# Side-chain swaps in a minibinder against a Campylobacter excinuclease ATPase subunit

Target sequence: MKKILVLLALIAAVSNAEEFFELSIDEALKSPLASEYILPDVKVEFGNGYKGDIITNAVASRKERGDVGAKKQKCEKAFLDAVNAFQRRVKKEHGSKVVNLVSFLYGKEFSSKTHYQCLYTNKFTVRLKGDIAR

Starting binder sequence: QPPQQYTNEELAVLIRGRDNLTEEEFNNPQVRAVLAELQDPEVREMERRAAEARAREQQGQQAENADGVMPLEEFEELSRALREQLAQRIAQQ

Predicted complex (target, then binder):
């Protein structure tokens, strides 16, 4: 939906309608959902810093429906799904690992080894930018 | 004035690209007015049909981005195409 567009025009005149969350990567990777998404044979390195050969620079975005009260569960699912997408791309491109994996909401990098960003508007959104290493 | 018609390509750019907006762009009233048009039931049906056509065309061929990962260059081009479409539609307001 952009059903929010009409409603947000009215709400934006009174308050900010969107919420940004910074959530723990370690908590997501240790959550019960992680076993459904994380491929144990594909390494993932969070945050900038890798200087080796890169096959592909890429973006993955994932959204989850839900009420704001479920933010932790929904954000973790979206994050794990996005990480899984990068891991599957490593296998498809015969790369070694995922590197330089950062949050990329609104086209803005958030580089952290410990946290990712999740945005709530009418859905929970996690967007990751990262590289497939040779 | 008749409703602005969309080609399938133009509609795909607006739908796929709207998530690429900056916070300032998302909050711009002129941009929000264009994006509100995408909630029109007739436009939504056009997108559904276009998505089905793309899926059928890609059947039997390897989809490059089936895993939902988009090369950065493609993401940036989609963002540029989106901004061009928005500028055109705002000018037609």
């Amino acid at each position: 939906m952009k059903k929010i567009l009409v409603l947000l025009a009215l709400i934006a005149a009174v308050s900010n309608a969107e919420e940004f969350f910074e959530l723990s990567i370690d908590e997501a990777l240790k959550s019960p959902l992680a076993s459904e998404y994380i491929l144990p044979d594909v390494k993932v390195e969070f945050g900038n810093g890798y200087k080796g050969d890169i096959i592909t620079n890429a973006v993955a975005s994932r959204k989850e429906r839900g009420d704001v009260g479920a933010k932790k569960q929904k954000c973790e699912k979206a994050f794990l799904d996005a990480v899984n997408a990068f891991q599957r791309r490593v296998k498809k491109e015969h790369g070694s690992k995922v590197v330089n994996l950062v949050s990329f909401l609104y086209g803005k990098e958030f580089s952290s080894k410990t946290h990712y960003q999740c945005l709530y508007t009418n859905k929970f959104t996690v967007r990751l930018k990262g590289d497939i290493a040779r | 004035q008749p409703p602005q018609q969309y080609t399938n390509e133009e509609l795909a750019v607006l739908i796929r690209g709207r998530d690429n907006l900056t916070e300032e762009e998302f909050n711009n009233p002129q941009v929000r007015a264009v994006l509100a048009e995408l909630q029109d039931p007739e436009v939504r049906e056009m997108e559904r049909r276009a998505a089905e056509a793309r899926a059928r065309e890609q059947q039997g061929q390897q989809a490059e981005n089936a895993d939902g990962v988009m090369p950065l260059e493609e993401f940036e081009e989609l963002s540029r195409a989106l901004r061009e479409q928005l500028a055109q539609r705002i000018a037609q307001q």

The target is an excinuclease ATPase subunit from Campylobacter, possibly a single domain of it, and the binder has 93 residues. The site spans target strand residues Asn57 to Lys63, Arg127 and Lys129, a helix bearing Ala85, Arg89 and Lys92, and a loop bearing Phe104 and Tyr106. All structures and binding effects described here are computed, and none is measured.

Each mutant is made from the best design so far, the incumbent, and compared with it.

## The binder loop at the target helix

V69L is predicted to leave the binder about as potent at binding the target as before. Binder Val69 rests against target Ala85 and Arg89, and the longer leucine also reaches target Ala58, Ala60 and Phe86. However, binder Gly68 loses its backbone hydrogen bond to target Arg62, which may offset the added packing. Valine stays.

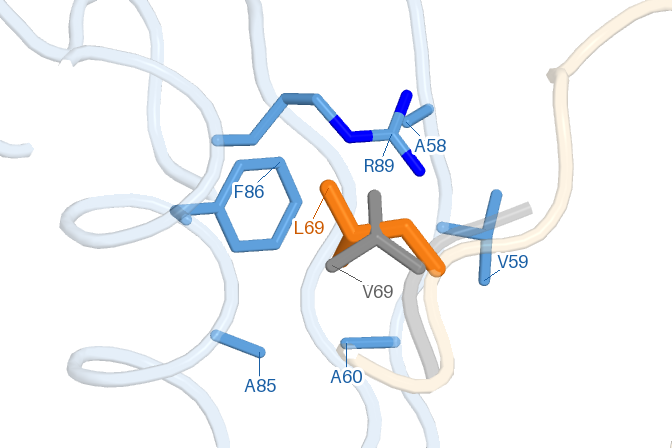
V69L beside target Ala58, Ala60, Ala85, Phe86 and Arg89, with the old side chain gray, the new one orange and target residues blue. Only one of the repeated predictions is pictured each time, with dashes for its possible hydrogen bonds; the text counts only contacts that most of the models share.

## Around target Tyr106

L21K+T22F yields a far looser predicted binder and is discarded. Binder loop residues Leu21 and Thr22 only graze target Tyr106, yet the mutant cannot be placed reliably on the target. Such light contacts do not explain the loss, and neither swap can be singled out.

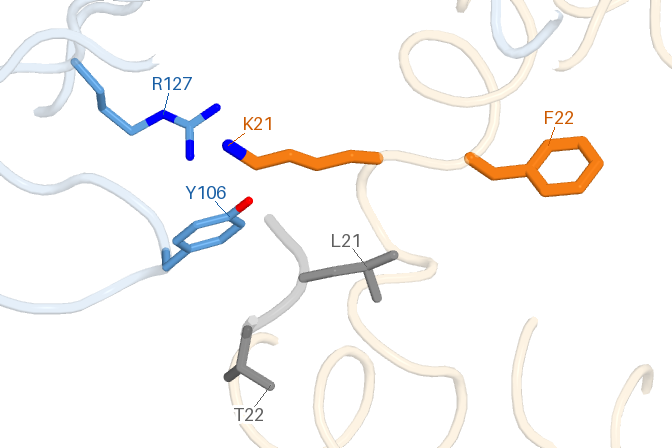
L21K+T22F laid onto the incumbent's pose, near target Tyr106 and Arg127.

R32Y is classed as affinity-enhancing in the predictions and gives the new incumbent. Arg32, in binder helix 3, has no steady partner, whereas tyrosine lies against target Glu19 and Tyr106. The pose shifts, bringing binder Arg18 and Leu35 onto target Tyr106, while binder Asp19 gives up its bonds to target Lys63 and Arg127. Fuller enclosure of the target's aromatic ring plausibly outweighs those losses.

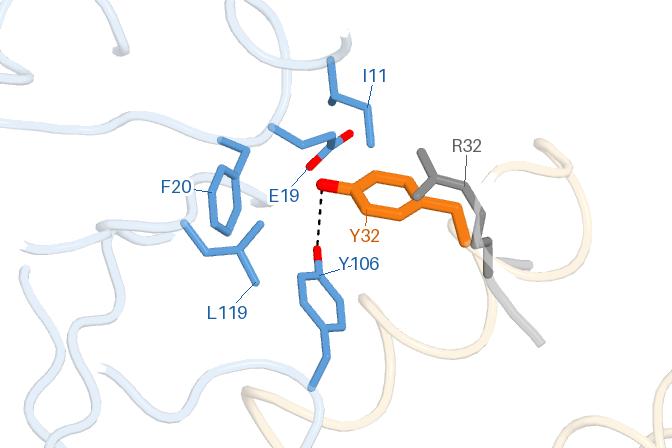
R32Y near target Glu19, Phe20 and Tyr106, with the old binder laid onto the new pose.

R18E is expected to render the binder far less potent and is rejected. Binder Arg18 leans on target Tyr106, but glutamate finds no lasting contact. Binder Gln39 also parts from target Leu119 and Arg127, and binder Asp40 loses its salt bridge to target Lys63, so the disturbance appears to spread beyond the loop.

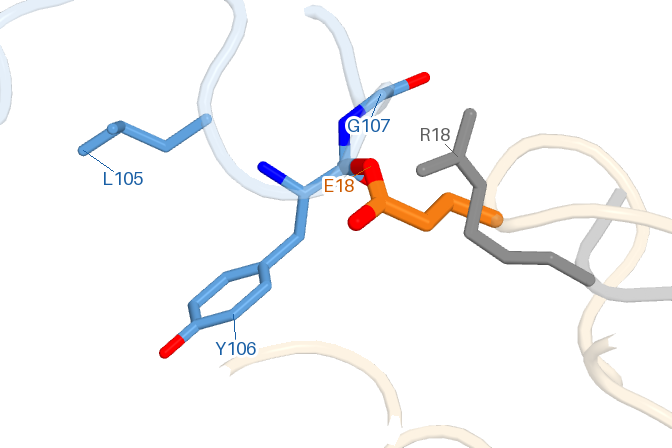
R18E beside target Leu105, Tyr106 and Gly107.

F26Y, applied to this incumbent, yields a looser modelled binder and is not kept. Phe26, in binder helix 2, contacts target Tyr106 and Lys108, and tyrosine trades the lysine for target Thr121. The pose moves, taking binder Arg18 and Leu35 off target Tyr106, which may account for the decline.

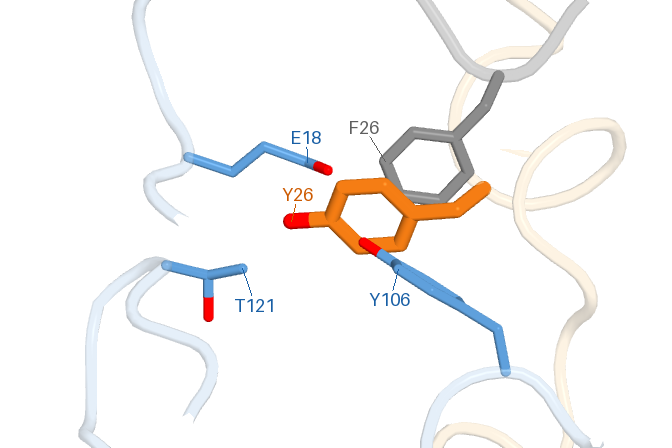
F26Y near target Glu18, Tyr106 and Thr121, with the old binder laid onto the new pose.

## The binder's two interface loops

E23D+V69A is computed to be strongly affinity-reducing and is dropped. Binder Glu23 has no steady target contact, while binder Val69 nestles against target Ala58, Ala85 and Arg89. The mutant has no dependable pose. Loss of nonpolar bulk at position 69 is a plausible cause, although the paired swaps leave this unproven.

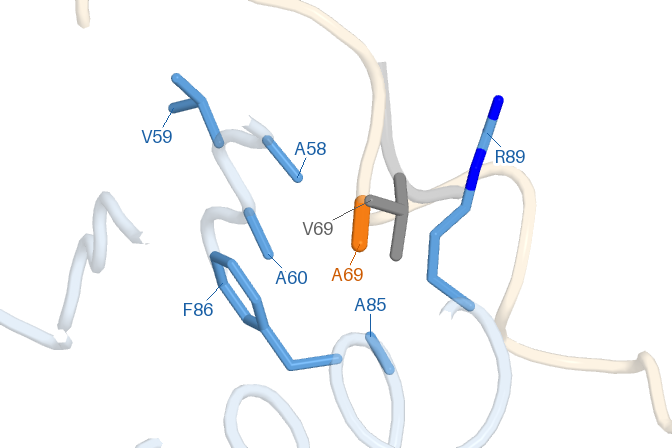
V69A among target Ala58, Ala85, Phe86 and Arg89.

R18Y makes the binder far less potent in the prediction, so arginine stays. Binder Arg18 contacts target Tyr106, but with tyrosine in its place no reliable binding arrangement emerges. Since glutamate also fares badly, the position may need arginine's flexible reach or its charge.

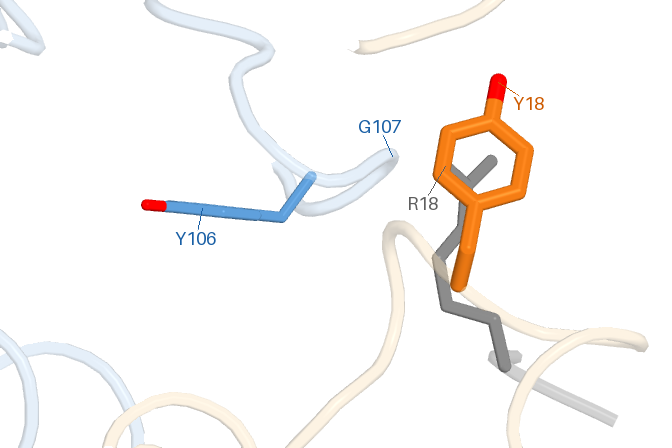
R18Y laid onto the incumbent's pose, beside target Tyr106 and Gly107.

## Binder helices 2 and 3

V43D yields a far tighter predicted binder, which becomes the incumbent. Binder Val43 sits against target Ser61 and Lys63. Aspartate keeps the lysine contact, hydrogen-bonds to the serine and forms salt bridges with target Lys63 and Arg127. A carboxylate seems to suit this basic patch well enough to outweigh contacts lost by binder Leu35 and Gln39.

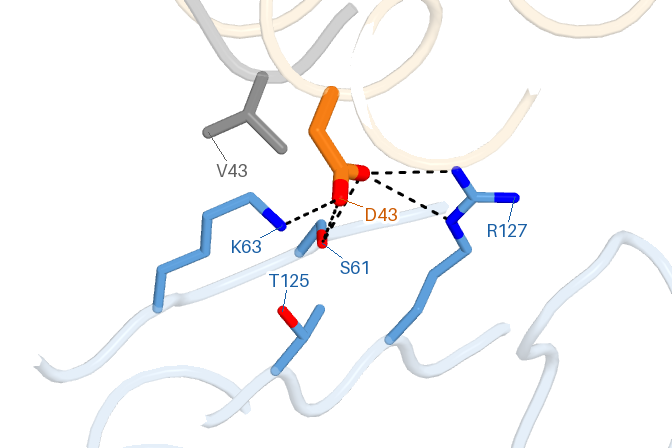
V43D among target Ser61, Lys63, Thr125 and Arg127.

F26Y+A36R is classed as about affinity-neutral by computation and is not adopted. Binder Tyr26 keeps the contact with target Lys108 and exchanges packing against target Tyr106 for hydrogen bonds to the backbone of that residue and Gly107. Binder Arg36 retains alanine's contact with target Tyr106, adding a hydrogen bond to it and a salt bridge to target Glu19. These bonds may only repay the cost of removing water from the polar groups.

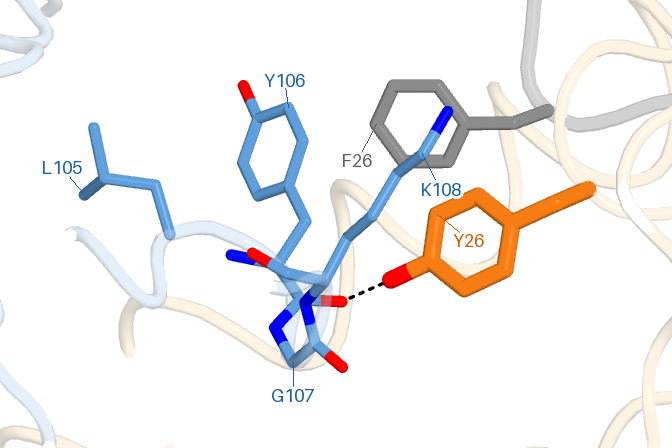
F26Y beside target Tyr106, Gly107 and Lys108.

## Polar contacts with the target helix and loop

D67I is predicted to render the binder far less potent and is rejected. Binder Asp67 forms a salt bridge with target Arg89, whereas isoleucine lies against target Ala85, Arg88 and Lys92. The pose shifts, and binder Met46 leaves target Ala60. Nonpolar packing appears a poor substitute for negative charge beside this basic helix.

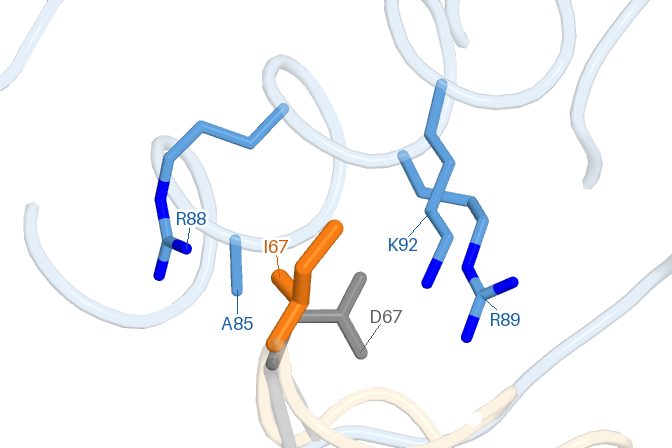
D67I beside target Ala85, Arg88, Arg89 and Lys92.

Q39K gives a much looser modelled binder, so glutamine is retained. Binder Gln39 hydrogen-bonds to the backbone of target Tyr106 and has a backbone hydrogen bond with target Arg127. Lysine still touches the tyrosine but loses both bonds, pairing with target Glu18 in an altered pose. The new salt bridge apparently cannot replace them.

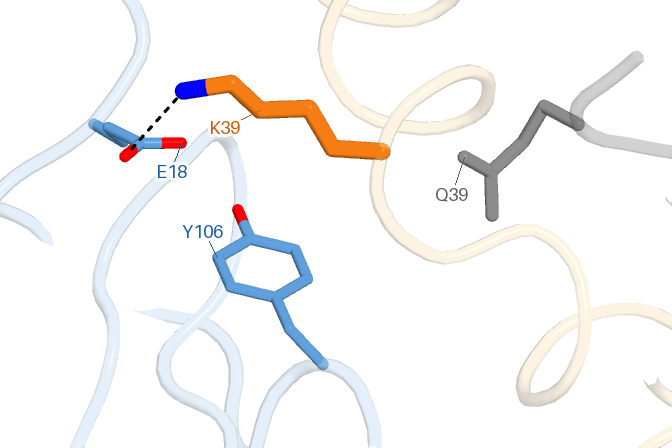
Q39K near target Glu18 and Tyr106, with the old binder laid onto the new pose.

## Around the edges of the site

V13A+Y32R is predicted to be affinity-enhancing, and both swaps are carried forward. Position 13, in binder helix 1, has no steady target contact before or after. Binder Tyr32 hydrogen-bonds to target Glu18 and rests on target Phe20 and Tyr106, while the restored arginine only skims this area. Binder Leu35 regains target Tyr106, but the contacts do not clearly explain the gain, and neither swap can take the credit alone.

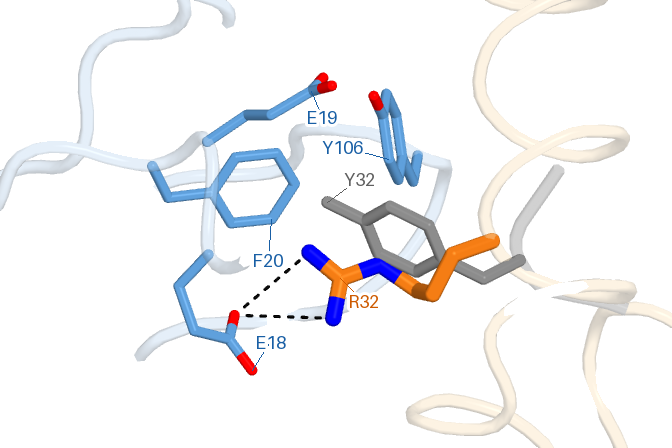
Y32R near target Glu18, Glu19, Phe20 and Tyr106.

A63E leaves the binder's expected potency essentially unchanged and is not kept. Binder Ala63 just brushes target Lys92, and glutamate makes no persistent contact. A nearby opposite charge evidently does not guarantee a salt bridge.

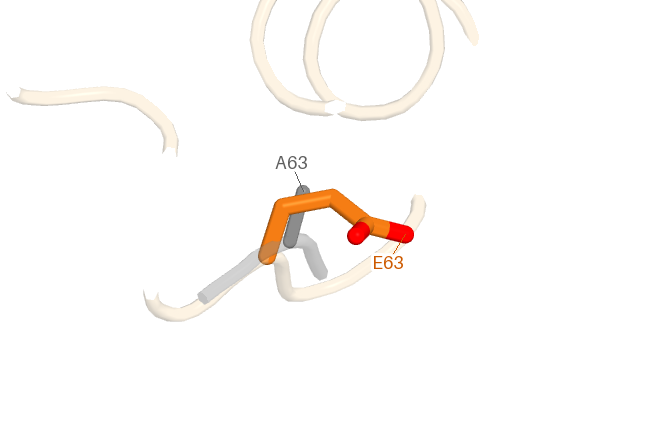
A63E, with no target residue close enough to be drawn.

F26Y, applied to the present incumbent, yields a roughly equivalent predicted binder, and phenylalanine stays. Both rings lie against target Tyr106 and Lys108, and the hydroxyl adds no bond. The earlier penalty for this swap therefore seems to depend on the surrounding sequence and pose.

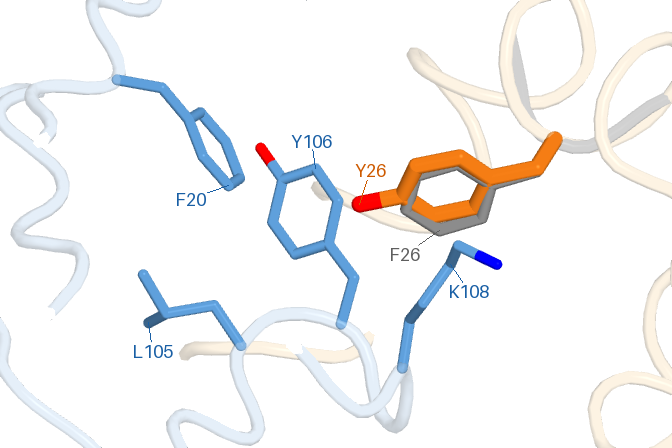
F26Y near target Tyr106 and Lys108, with the old binder laid onto the new pose.

E64D+G68S is classed as affinity-reducing in the modelling and is discarded. Shortening binder Glu64 removes a faint contact with target Lys92. Binder Ser68 lacks glycine's backbone hydrogen bond to target Arg62, and neighbouring Asp67 loses its salt bridge to target Arg89. Glycine may permit a loop shape that serine disfavors, though the swaps are not tested separately.

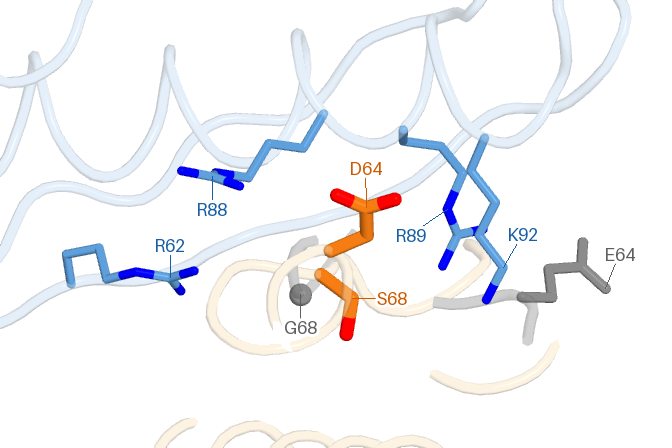
E64D+G68S near target Arg62, Arg88, Arg89 and Lys92.

E57S is computed to make the binder neither appreciably more nor less potent, so the incumbent stands. Glu57, in binder helix 3, scarcely reaches target Lys92, and serine has no steady partner, suggesting that little rests on this position.

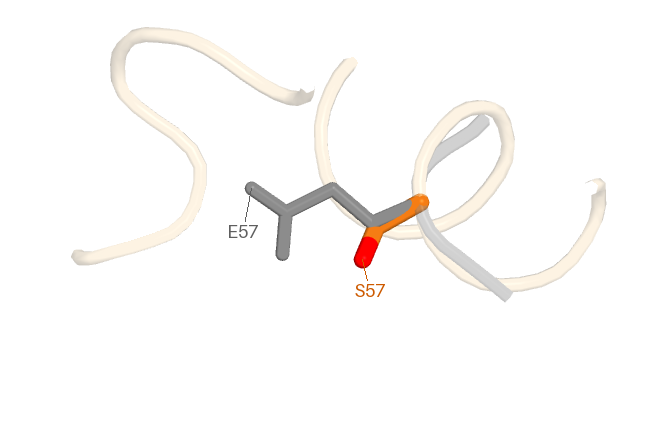
E57S, with the old binder laid onto the new pose and no target residue close enough to be drawn.

## The target strands at Lys63 and Arg127

D43Q yields a looser predicted binder and is not adopted. Glutamine still hydrogen-bonds to target Ser61 but loses aspartate's salt bridges to target Lys63 and Arg127. Binder Asp40 also switches from target Lys63 to Lys123. With both valine and glutamine trailing aspartate, negative charge is the likely advantage at binder position 43.

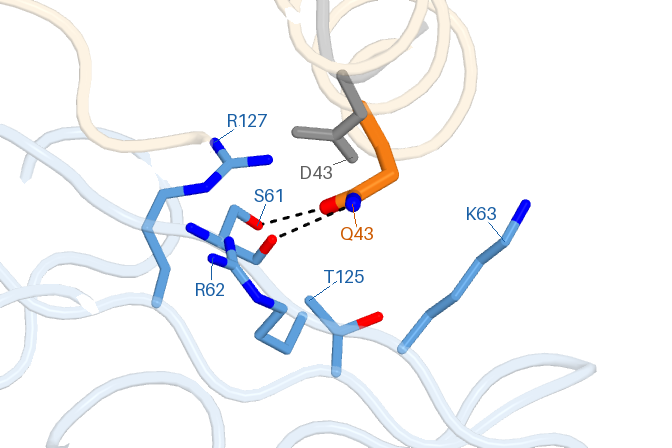
D43Q among target Ser61, Lys63 and Arg127.

## The whole interface

The best design carries V13A+V43D, with position 32 back at arginine, and is predicted to bind far more tightly than the starting design, through a confidently modelled interface.

Final binder sequence: QPPQQYTNEELAALIRGRDNLTEEEFNNPQVRAVLAELQDPEDREMERRAAEARAREQQGQQAENADGVMPLEEFEELSRALREQLAQRIAQQ

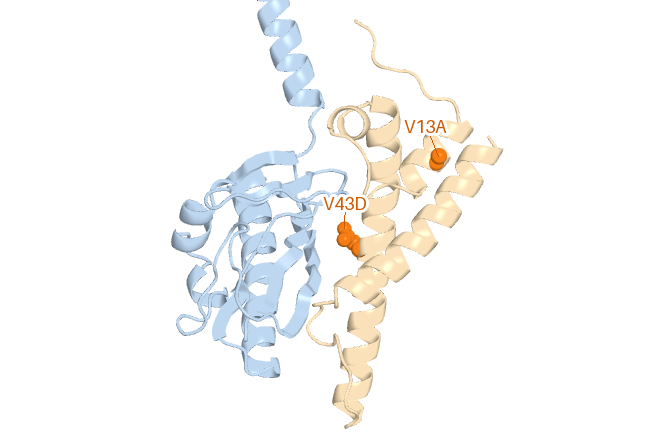
The final complex, with the target pale blue, the binder pale orange and side chains that differ from the start as orange spheres.

The predictions favor acidic binder side chains placed directly against the target's basic residues. The clearest cases are binder Asp43 at target Lys63 and Arg127, and binder Asp67 at target Arg89, with binder Asp40 and Glu42 adding further salt bridges. Around target Tyr106, they favor a binder with arginine at 18, a hydrogen-bonding glutamine at 39 and an aromatic ring at 26, where tyrosine offers no advantage over phenylalanine.

In the binder loop beside the target helix, they favor keeping Gly68 and a nonpolar valine or leucine at 69. Binder Met70 and Leu72 pair their backbones with target Val59 and Asn57, and binder Met46 and Phe75 supply nonpolar packing, although no mutant tests these positions.

The predictions argue against neutral replacements at binder positions 43 and 67, lysine at 39, and glutamate or tyrosine at 18. Paired swaps also suggest caution in altering binder residues 21 and 22 or shrinking Val69. Added contacts alone do not ensure tighter predicted binding, particularly when they displace existing hydrogen bonds or salt bridges.